# Reviewing a nanobody against a four helix bundle

A phenylalanine stands out among the mostly charged and polar side chains at this site, on the helices of a four helix bundle protein from Flavobacteriales bacterium. The sequence shown may be one domain of that protein, and the binder is a nanobody (VHH). All structures and effects described here come from computational prediction, and none has been confirmed by experiment.

Target sequence: MPLHFDNVRKAVHAMLNDVVEQGFKHSLEFPNDSESAHKIIENANTSLTDIINFARKDNLMHNADVKQEAFRHTIKQAEKTSLKLLSEIQQMRRHQIMTKHKLKKSDLVTK

Starting nanobody: QVQLQESGGGLVQAGGSLRVSCAASGRSISNFFVAWFRQAPGKEREFLAAMSTRGDTAYGDSVRGRFTISRDYAKNSVDLQLDGLRPEDTAVYYCAAYDLNRPRSGLDYYAYWGQGTQVTVSS

Predicted structure:
Amino acid sequence: MPLHFDNVRKAVHAMLNDVVEQGFKHSLEFPNDSESAHKIIENANTSLTDIINFARKDNLMHNADVKQEAFRHTIKQAEKTSLKLLSEIQQMRRHQIMTKHKLKKSDLVTK
Amino acid sequence: QVQLQESGGGLVQAGGSLRVSCAASGRSISNFFVAWFRQAPGKEREFLAAMSTRGDTAYGDSVRGRFTISRDYAKNSVDLQLDGLRPEDTAVYYCAAYDLNRPRSGLDYYAYWGQGTQVTVSS
Repeated sequence: MPLHFDNVRKAVHAMLNDVVEQGFKHSLEFPNDSESAHKIIENANTSLTDIINFARKDNLMHNADVKQEAFRHTIKQAEKTSLKLLSEIQQMRRHQIMTKHKLKKSDLVTK
Repeated sequence: QVQLQESGGGLVQAGGSLRVSCAASGRSISNFFVAWFRQAPGKEREFLAAMSTRGDTAYGDSVRGRFTISRDYAKNSVDLQLDGLRPEDTAVYYCAAYDLNRPRSGLDYYAYWGQGTQVTVSS
């Protein structure tokens, strides 16, 4: 199926907005780690802007086959970026859960 | 562009239940990341629950298992069911919304806030 700029824009938004929402969820559940979450949110929003601007420039290409390959590459870039950022959030979440577990054990051992 | 109004607060005895609603006008509430907070006098604002645009939920540790967030499409609202209420739950309950199509930075991510609804739990 041929890709149009609007399809690319919507797909990029969906993938990177999912990162933003997972970042907010983390910052609310673990407020002492909110700075780390906010850095990922800012990276996602910056990546969203940059990727869409490149796709807008690619949309001006005259050769249809070259344009289609550029759009496919853009979708893959957005997918790679979103998966990387989601993985970072999951690593941060695992660390925060382990830290809470250690603190709860310490509380049970004290006076 | 969107206006939030909380409702459903009131006076309830300990162990009771209340349902607070965050109704949106102007746009569908399902287009926003929505969070509930509360604040008692002299205390910091406390996170309670959140719902993503896709329906994913998160809960604060103090309310997990007692409070339930849900979306009501007919009322265009995000509701918070408050069960097992204690006097310590007495506070003003606020909802806030973040618009994913208008990214913000810094500490002021939530562009839209309701005015709050008072919940008072007596012994």

Numbering runs sequentially along each chain and follows no antibody scheme. Every change is made in the binder, and each mutant is compared with the parent sequence, the best design up to that point.

At the start, the binder's Phe33 in CDR1 lies against the target's Glu21, Phe24 and Leu28, and framework residues Phe37 and Phe47 also meet that leucine. CDR2 runs along the target from Asp18 to Glu29, while CDR3 covers Phe24 and reaches its Asn17, His38 and Asn45.

## 1. N101T/Y109D

With N101T/Y109D in CDR3, the nanobody is predicted to bind more tightly. Asn101 grazes the target's Asn17, and threonine grazes both Asn17 and His13. Tyr109 rests against the target's Phe24 and His38, whereas aspartate finds no steady partner. The binder's Ser52 also loses touch with the target's Glu21.

These contacts do not explain the gain, and neither change can be credited alone. Both enter the parent sequence.

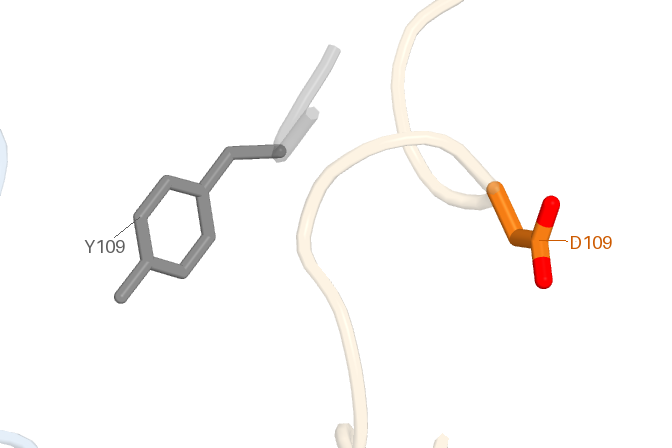
Y109D, with the old binder laid onto the new pose, the old side chain gray and the new one orange; target residues, blue in these close-ups, are too distant to be drawn here. Here and below, any dashes link polar atoms that lie close in one sampled model; a bond that most other predictions lack is treated as absent in the text.

## 2. D56T

The CDR2 mutant D56T is predicted to bind much more weakly. Asp56 hydrogen bonds to the target's Gln22, while threonine only brushes Lys25. The pose shifts, and the binder's Phe33 loses the target's Glu21. A carboxylate probably suits this spot, between an amide and a lysine, better than a neutral, branched side chain. Asp56 stays.

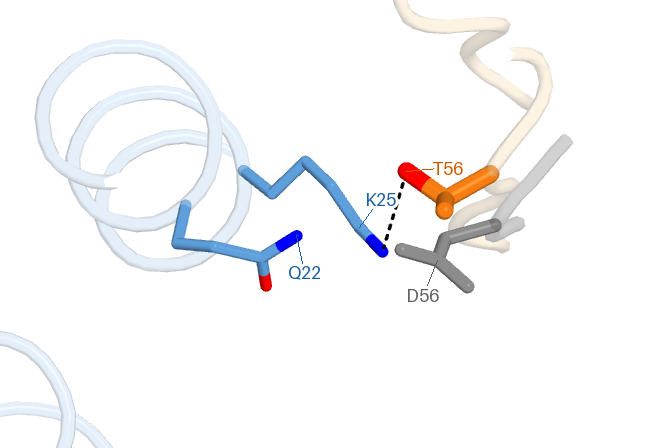
D56T beside the target's Gln22 and Lys25.

## 3. F33K

Far weaker binding is predicted for F33K in CDR1. The parent's ring spans the target's Glu21, Phe24, Lys25 and Leu28, but the lysine mutant cannot be placed reliably. Although lysine could in principle pair with the glutamate, a flexible, charged chain is probably a poor substitute for a flat nonpolar surface. The change is dropped.

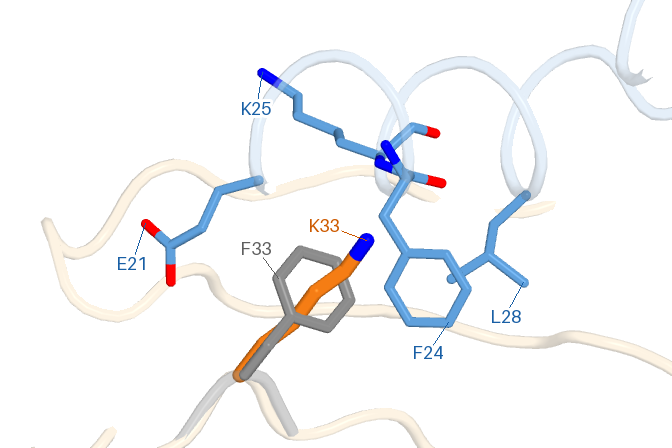
F33K laid onto the earlier design's pose, with the target's Glu21, Phe24, Lys25 and Leu28.

## 4. A58P/L100E

Combining A58P in CDR2 with L100E in CDR3 gives a nanobody predicted to bind much more weakly. In the parent, Ala58 touches the target's Lys25 and Glu29, and Leu100 touches its Glu21. The mutant has no dependable pose. Proline could distort the backbone, and glutamate could repel the target's Glu21, but the pair does not reveal which matters. Neither is kept.

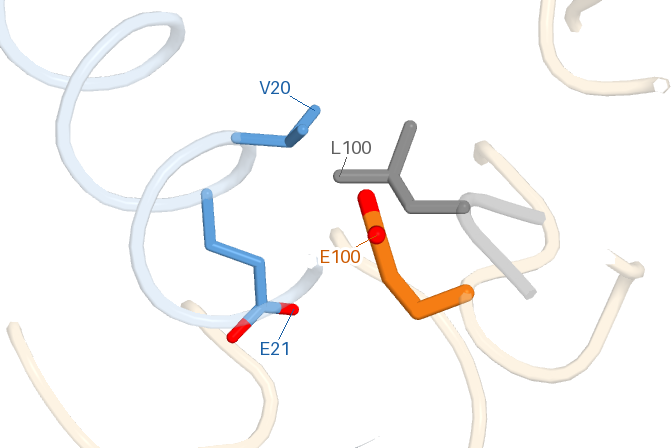
L100E laid onto the earlier design's pose, near the target's Val20 and Glu21.

## 5. Y110F

Y110F, in CDR3, is predicted to bind more tightly. Tyrosine makes no lasting contact here, whereas phenylalanine settles against the target's Leu28. The binder's Ser52 also regains the target's Glu21, and Leu100 picks up Asn17. Removing the hydroxyl plausibly lets the ring join a nonpolar cluster without burying a polar group. Phe110 joins the parent sequence.

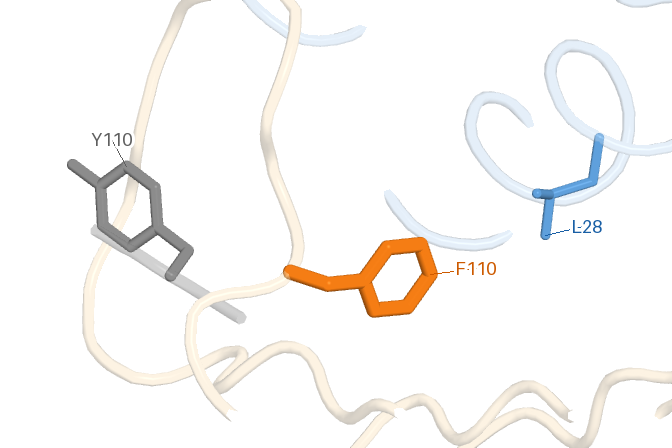
Y110F and the target's Leu28, with the old binder laid onto the new pose.

## 6. D109N

The prediction for D109N is weaker binding. Aspartate has no steady target contact in this parent, and asparagine merely skims the target's Phe24, so contacts leave the loss unexplained. The two side chains are similar in size, which suggests that the charge may contribute. Asp109 remains.

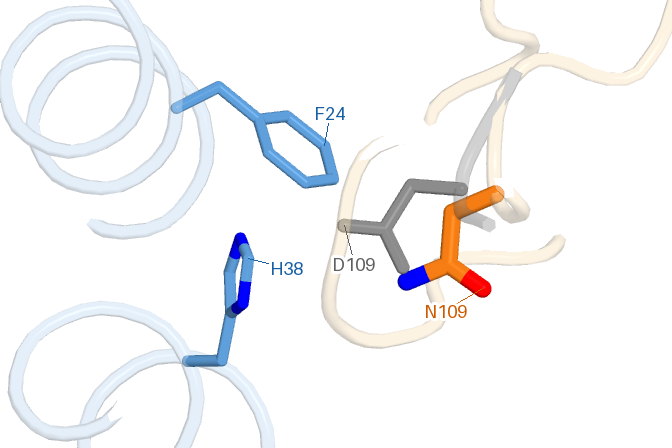
D109N near the target's Phe24 and His38.

## 7. S52Y

Making S52Y in CDR2 yields a mutant predicted to bind far more weakly. Serine touches the target's Glu21, and tyrosine extends to Lys25 as well, but the pose moves. The binder's Arg104 gains hydrogen bonds to the target's Asn17, Asn45 and Thr49. Meanwhile, Asp56 loses its bond to the target's Gln22, and Ala58 leaves Lys25 and Glu29.

The large ring seems to pry CDR2 away from the helix, at a cost the new bonds do not repay. Ser52 is retained.

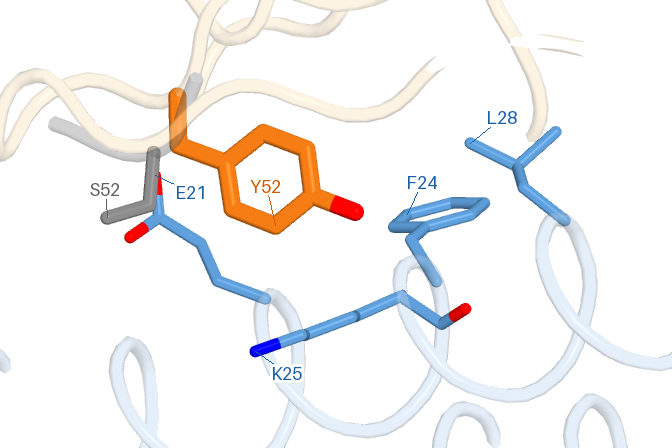
S52Y with the target's Glu21, Phe24, Lys25 and Leu28.

## 8. F33V

F33V is predicted to bind much more weakly. Phenylalanine bridges the target's Glu21, Phe24 and Leu28, and with valine the complex has no trustworthy arrangement. Being hydrophobic is apparently not enough, perhaps because valine is too short to cover the same surface. The parent is unchanged.

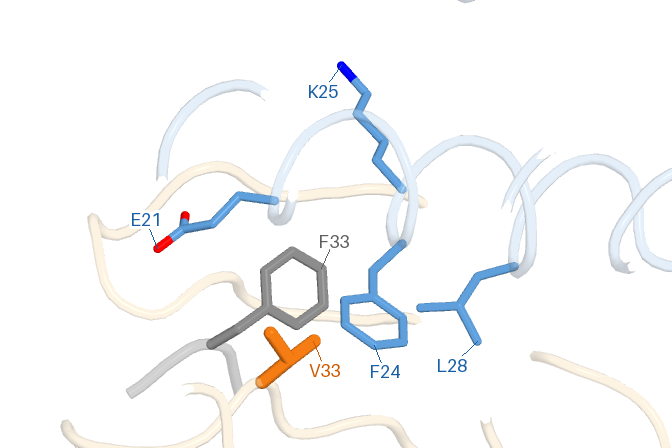
F33V with the target's Glu21, Phe24, Lys25 and Leu28.

## 9. Y98H/D109L

The CDR3 pair Y98H/D109L is predicted to bind about as tightly as the parent sequence. Histidine keeps tyrosine's contact with the target's Phe24, and leucine adds one to that ring where aspartate has none. The binder's Leu107 gains the target's Glu42, while Leu100 loses Val20. The changes may offset each other or may both be neutral. Neither is carried forward.

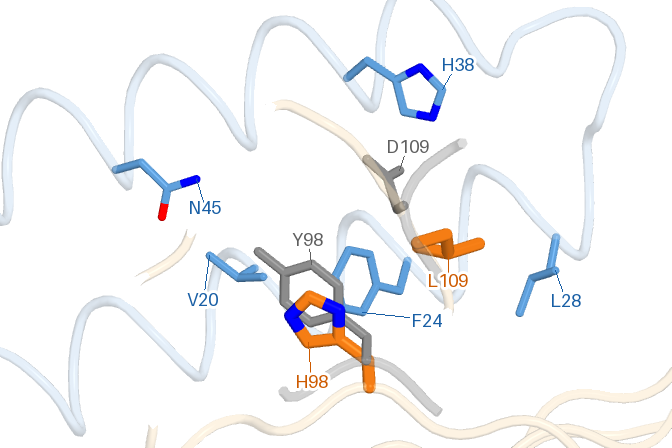
Y98H/D109L with the target's Val20, Phe24, Leu28, His38 and Asn45.

## 10. F33W

For F33W, predicted binding is far weaker. The phenylalanine's contacts with the target's Glu21, Phe24 and Leu28 give way to an uncertain pose. Tryptophan is aromatic too, but its double ring may be too bulky. Together with the valine result, this suggests a space closely matched to phenylalanine, which stays.

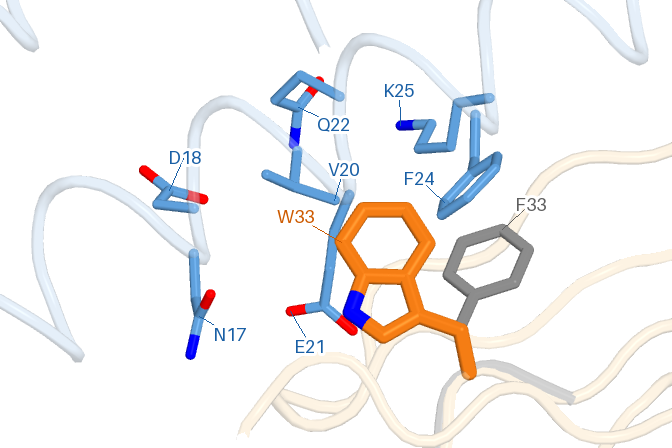
F33W laid onto the earlier design's pose, with target residues including Glu21, Phe24 and Lys25.

## 11. D109S

Changed by D109S, the nanobody is predicted to bind more weakly. Serine glances off the target's Phe24, where aspartate has no steady contact, and the binder's Ser52 loses the target's Glu21. Both neutral polar replacements thus trail aspartate. Its charge may help, although the leucine mutant holds level without it when paired with Y98H. Asp109 is kept.

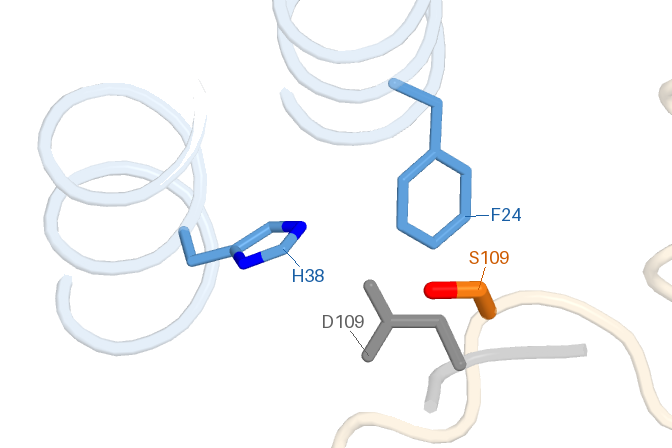
D109S near the target's Phe24 and His38.

## 12. T53Y

Binding is predicted to weaken with T53Y in CDR2. Threonine nestles against the target's Glu21 and hydrogen bonds to it through both backbone and side chain. Tyrosine preserves only the backbone bond, and the binder's Leu100 loses the target's Val20. Tyrosine's hydroxyl probably sits too far from the backbone to reach the same carboxylate. The parent keeps Thr53.

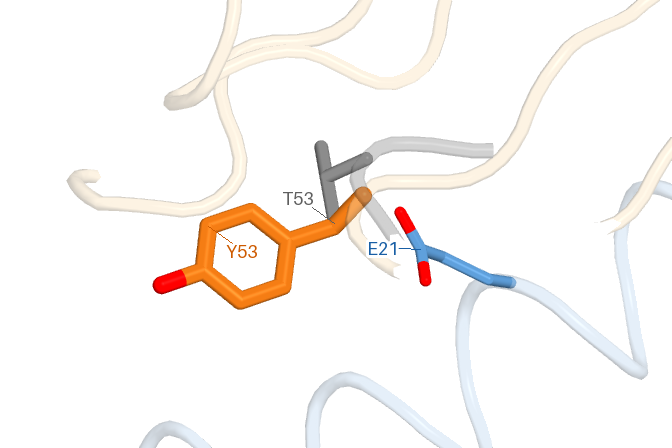
T53Y beside the target's Glu21.

## 13. A58S

The A58S mutant is predicted to bind more tightly. Alanine leans on the target's Lys25 and Glu29, while serine keeps the Glu29 contact and adds a hydrogen bond to it. A small hydroxyl donor appears to suit this acidic neighbor, enough to outweigh the lost Lys25 contact and the lost bond between the binder's Asp56 and the target's Gln22. Ser58 becomes part of the parent sequence.

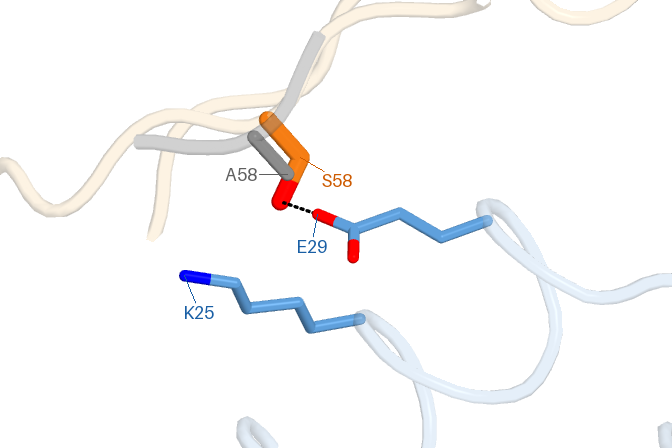
A58S with the target's Lys25 and Glu29.

## 14. F33K

On the parent that now carries Phe110 and Ser58, F33K is predicted to bind much more weakly. The nanobody takes a different pose, in which lysine meets the target's Phe24 but not Glu21 or Leu28. The gains elsewhere apparently cannot make up for the missing ring, and the change is set aside.

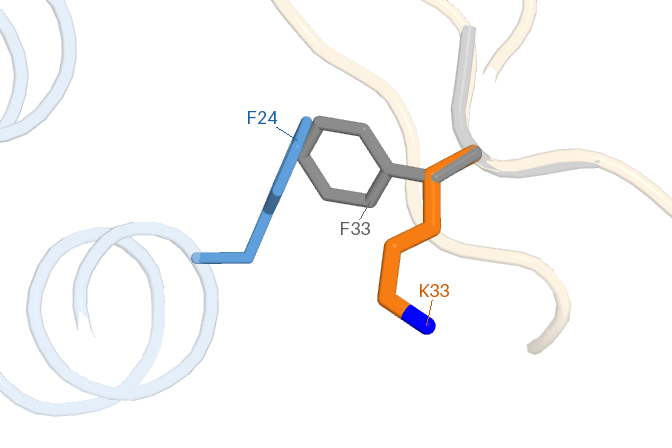
F33K and the target's Phe24, with the old binder laid onto the new pose.

## 15. R104M

R104M in CDR3 leads to weaker predicted binding. Arginine and methionine both make only marginal contact with the target's Asn45. The difference appears at the binder's Tyr98, which loses its contact with the target's Val20 and its hydrogen bond to Asn45. Arginine may therefore act indirectly, by supporting the loop's shape. It stays in the parent.

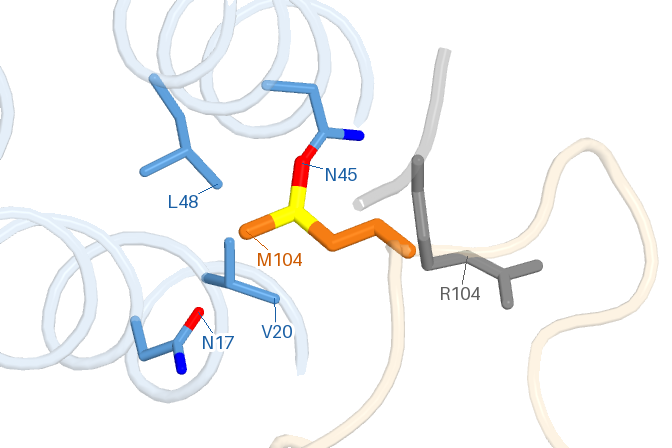
R104M with the target's Asn17, Val20, Asn45 and Leu48.

## 16. F33Y/Y98M

Together, F33Y and Y98M are predicted to bind far more weakly than the parent. Tyr33 keeps phenylalanine's contacts with the target's Glu21, Phe24 and Leu28. Met98 still reaches the target's Phe24 but lacks tyrosine's Val20 contact and Asn45 hydrogen bond, and the binder's Leu100 loses the target's Asn17 and Val20.

The visible losses lie in CDR3, yet burying a hydroxyl at position 33 could also be costly, so the effect cannot be assigned to either change. Both are discarded.

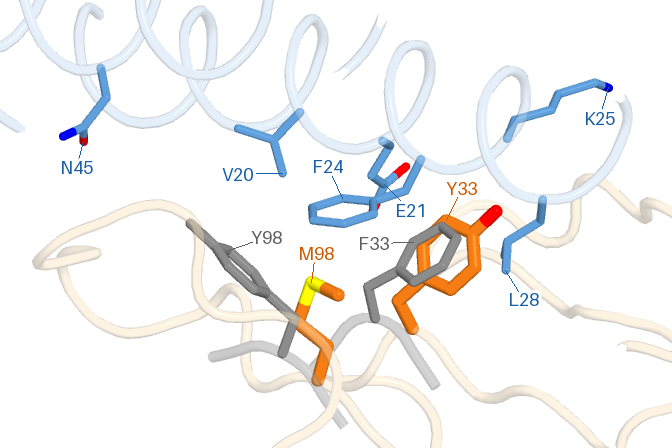
F33Y/Y98M with the target's Val20, Glu21, Phe24, Lys25, Leu28 and Asn45.

## The resulting design

The best design comes from mutant 13 and carries A58S/N101T/Y109D/Y110F. It is predicted to bind far more tightly than the starting nanobody, with a confidently modelled interface.

Final nanobody: QVQLQESGGGLVQAGGSLRVSCAASGRSISNFFVAWFRQAPGKEREFLAAMSTRGDTSYGDSVRGRFTISRDYAKNSVDLQLDGLRPEDTAVYYCAAYDLTRPRSGLDDFAYWGQGTQVTVSS

In this model, the binder's Asp56 forms a salt bridge with the target's Lys25, and Asp109 hydrogen bonds to the target's His38, a possible reason for the preference for aspartate. The framework's Asp61 pairs with the target's Lys100, although the binder's Arg64 brings a like charge close to that lysine.

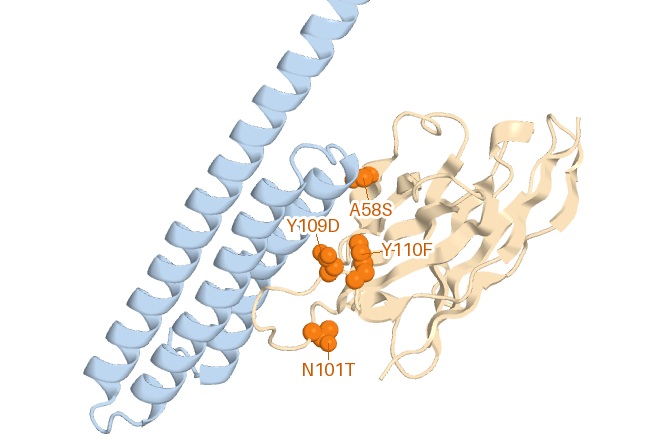
The final complex, with the target pale blue, the binder pale orange and side chains that differ from the start as orange spheres.

## What this target wants

The predictions favor an aromatic cover over the target's Phe24 and Leu28. Phe33 is the most demanding binder position tested, and Phe110 does better than tyrosine. Phe37 and Phe47 complete the cluster, though neither is varied. Alongside it, Tyr98 and Leu100 link CDR3 to the target's Asn17, Val20 and Asn45, but they are changed only in pairs, so their individual importance is less certain.

Around that core, the predictions favor short polar side chains on the binder: Ser52 and Thr53 at the target's Glu21, Asp56 near its Gln22 and Lys25, Ser58 at its Glu29, and Asp109 near its His38. Arg104 is also worth keeping despite little direct contact.

They disfavor lysine, valine or tryptophan at binder position 33, tyrosine at 52 or 53, threonine at 56, methionine at 104, and asparagine or serine at 109, as well as the pairs A58P/L100E and F33Y/Y98M. New contacts appear to help most when they leave the pose and the CDR2 hold on the helix intact.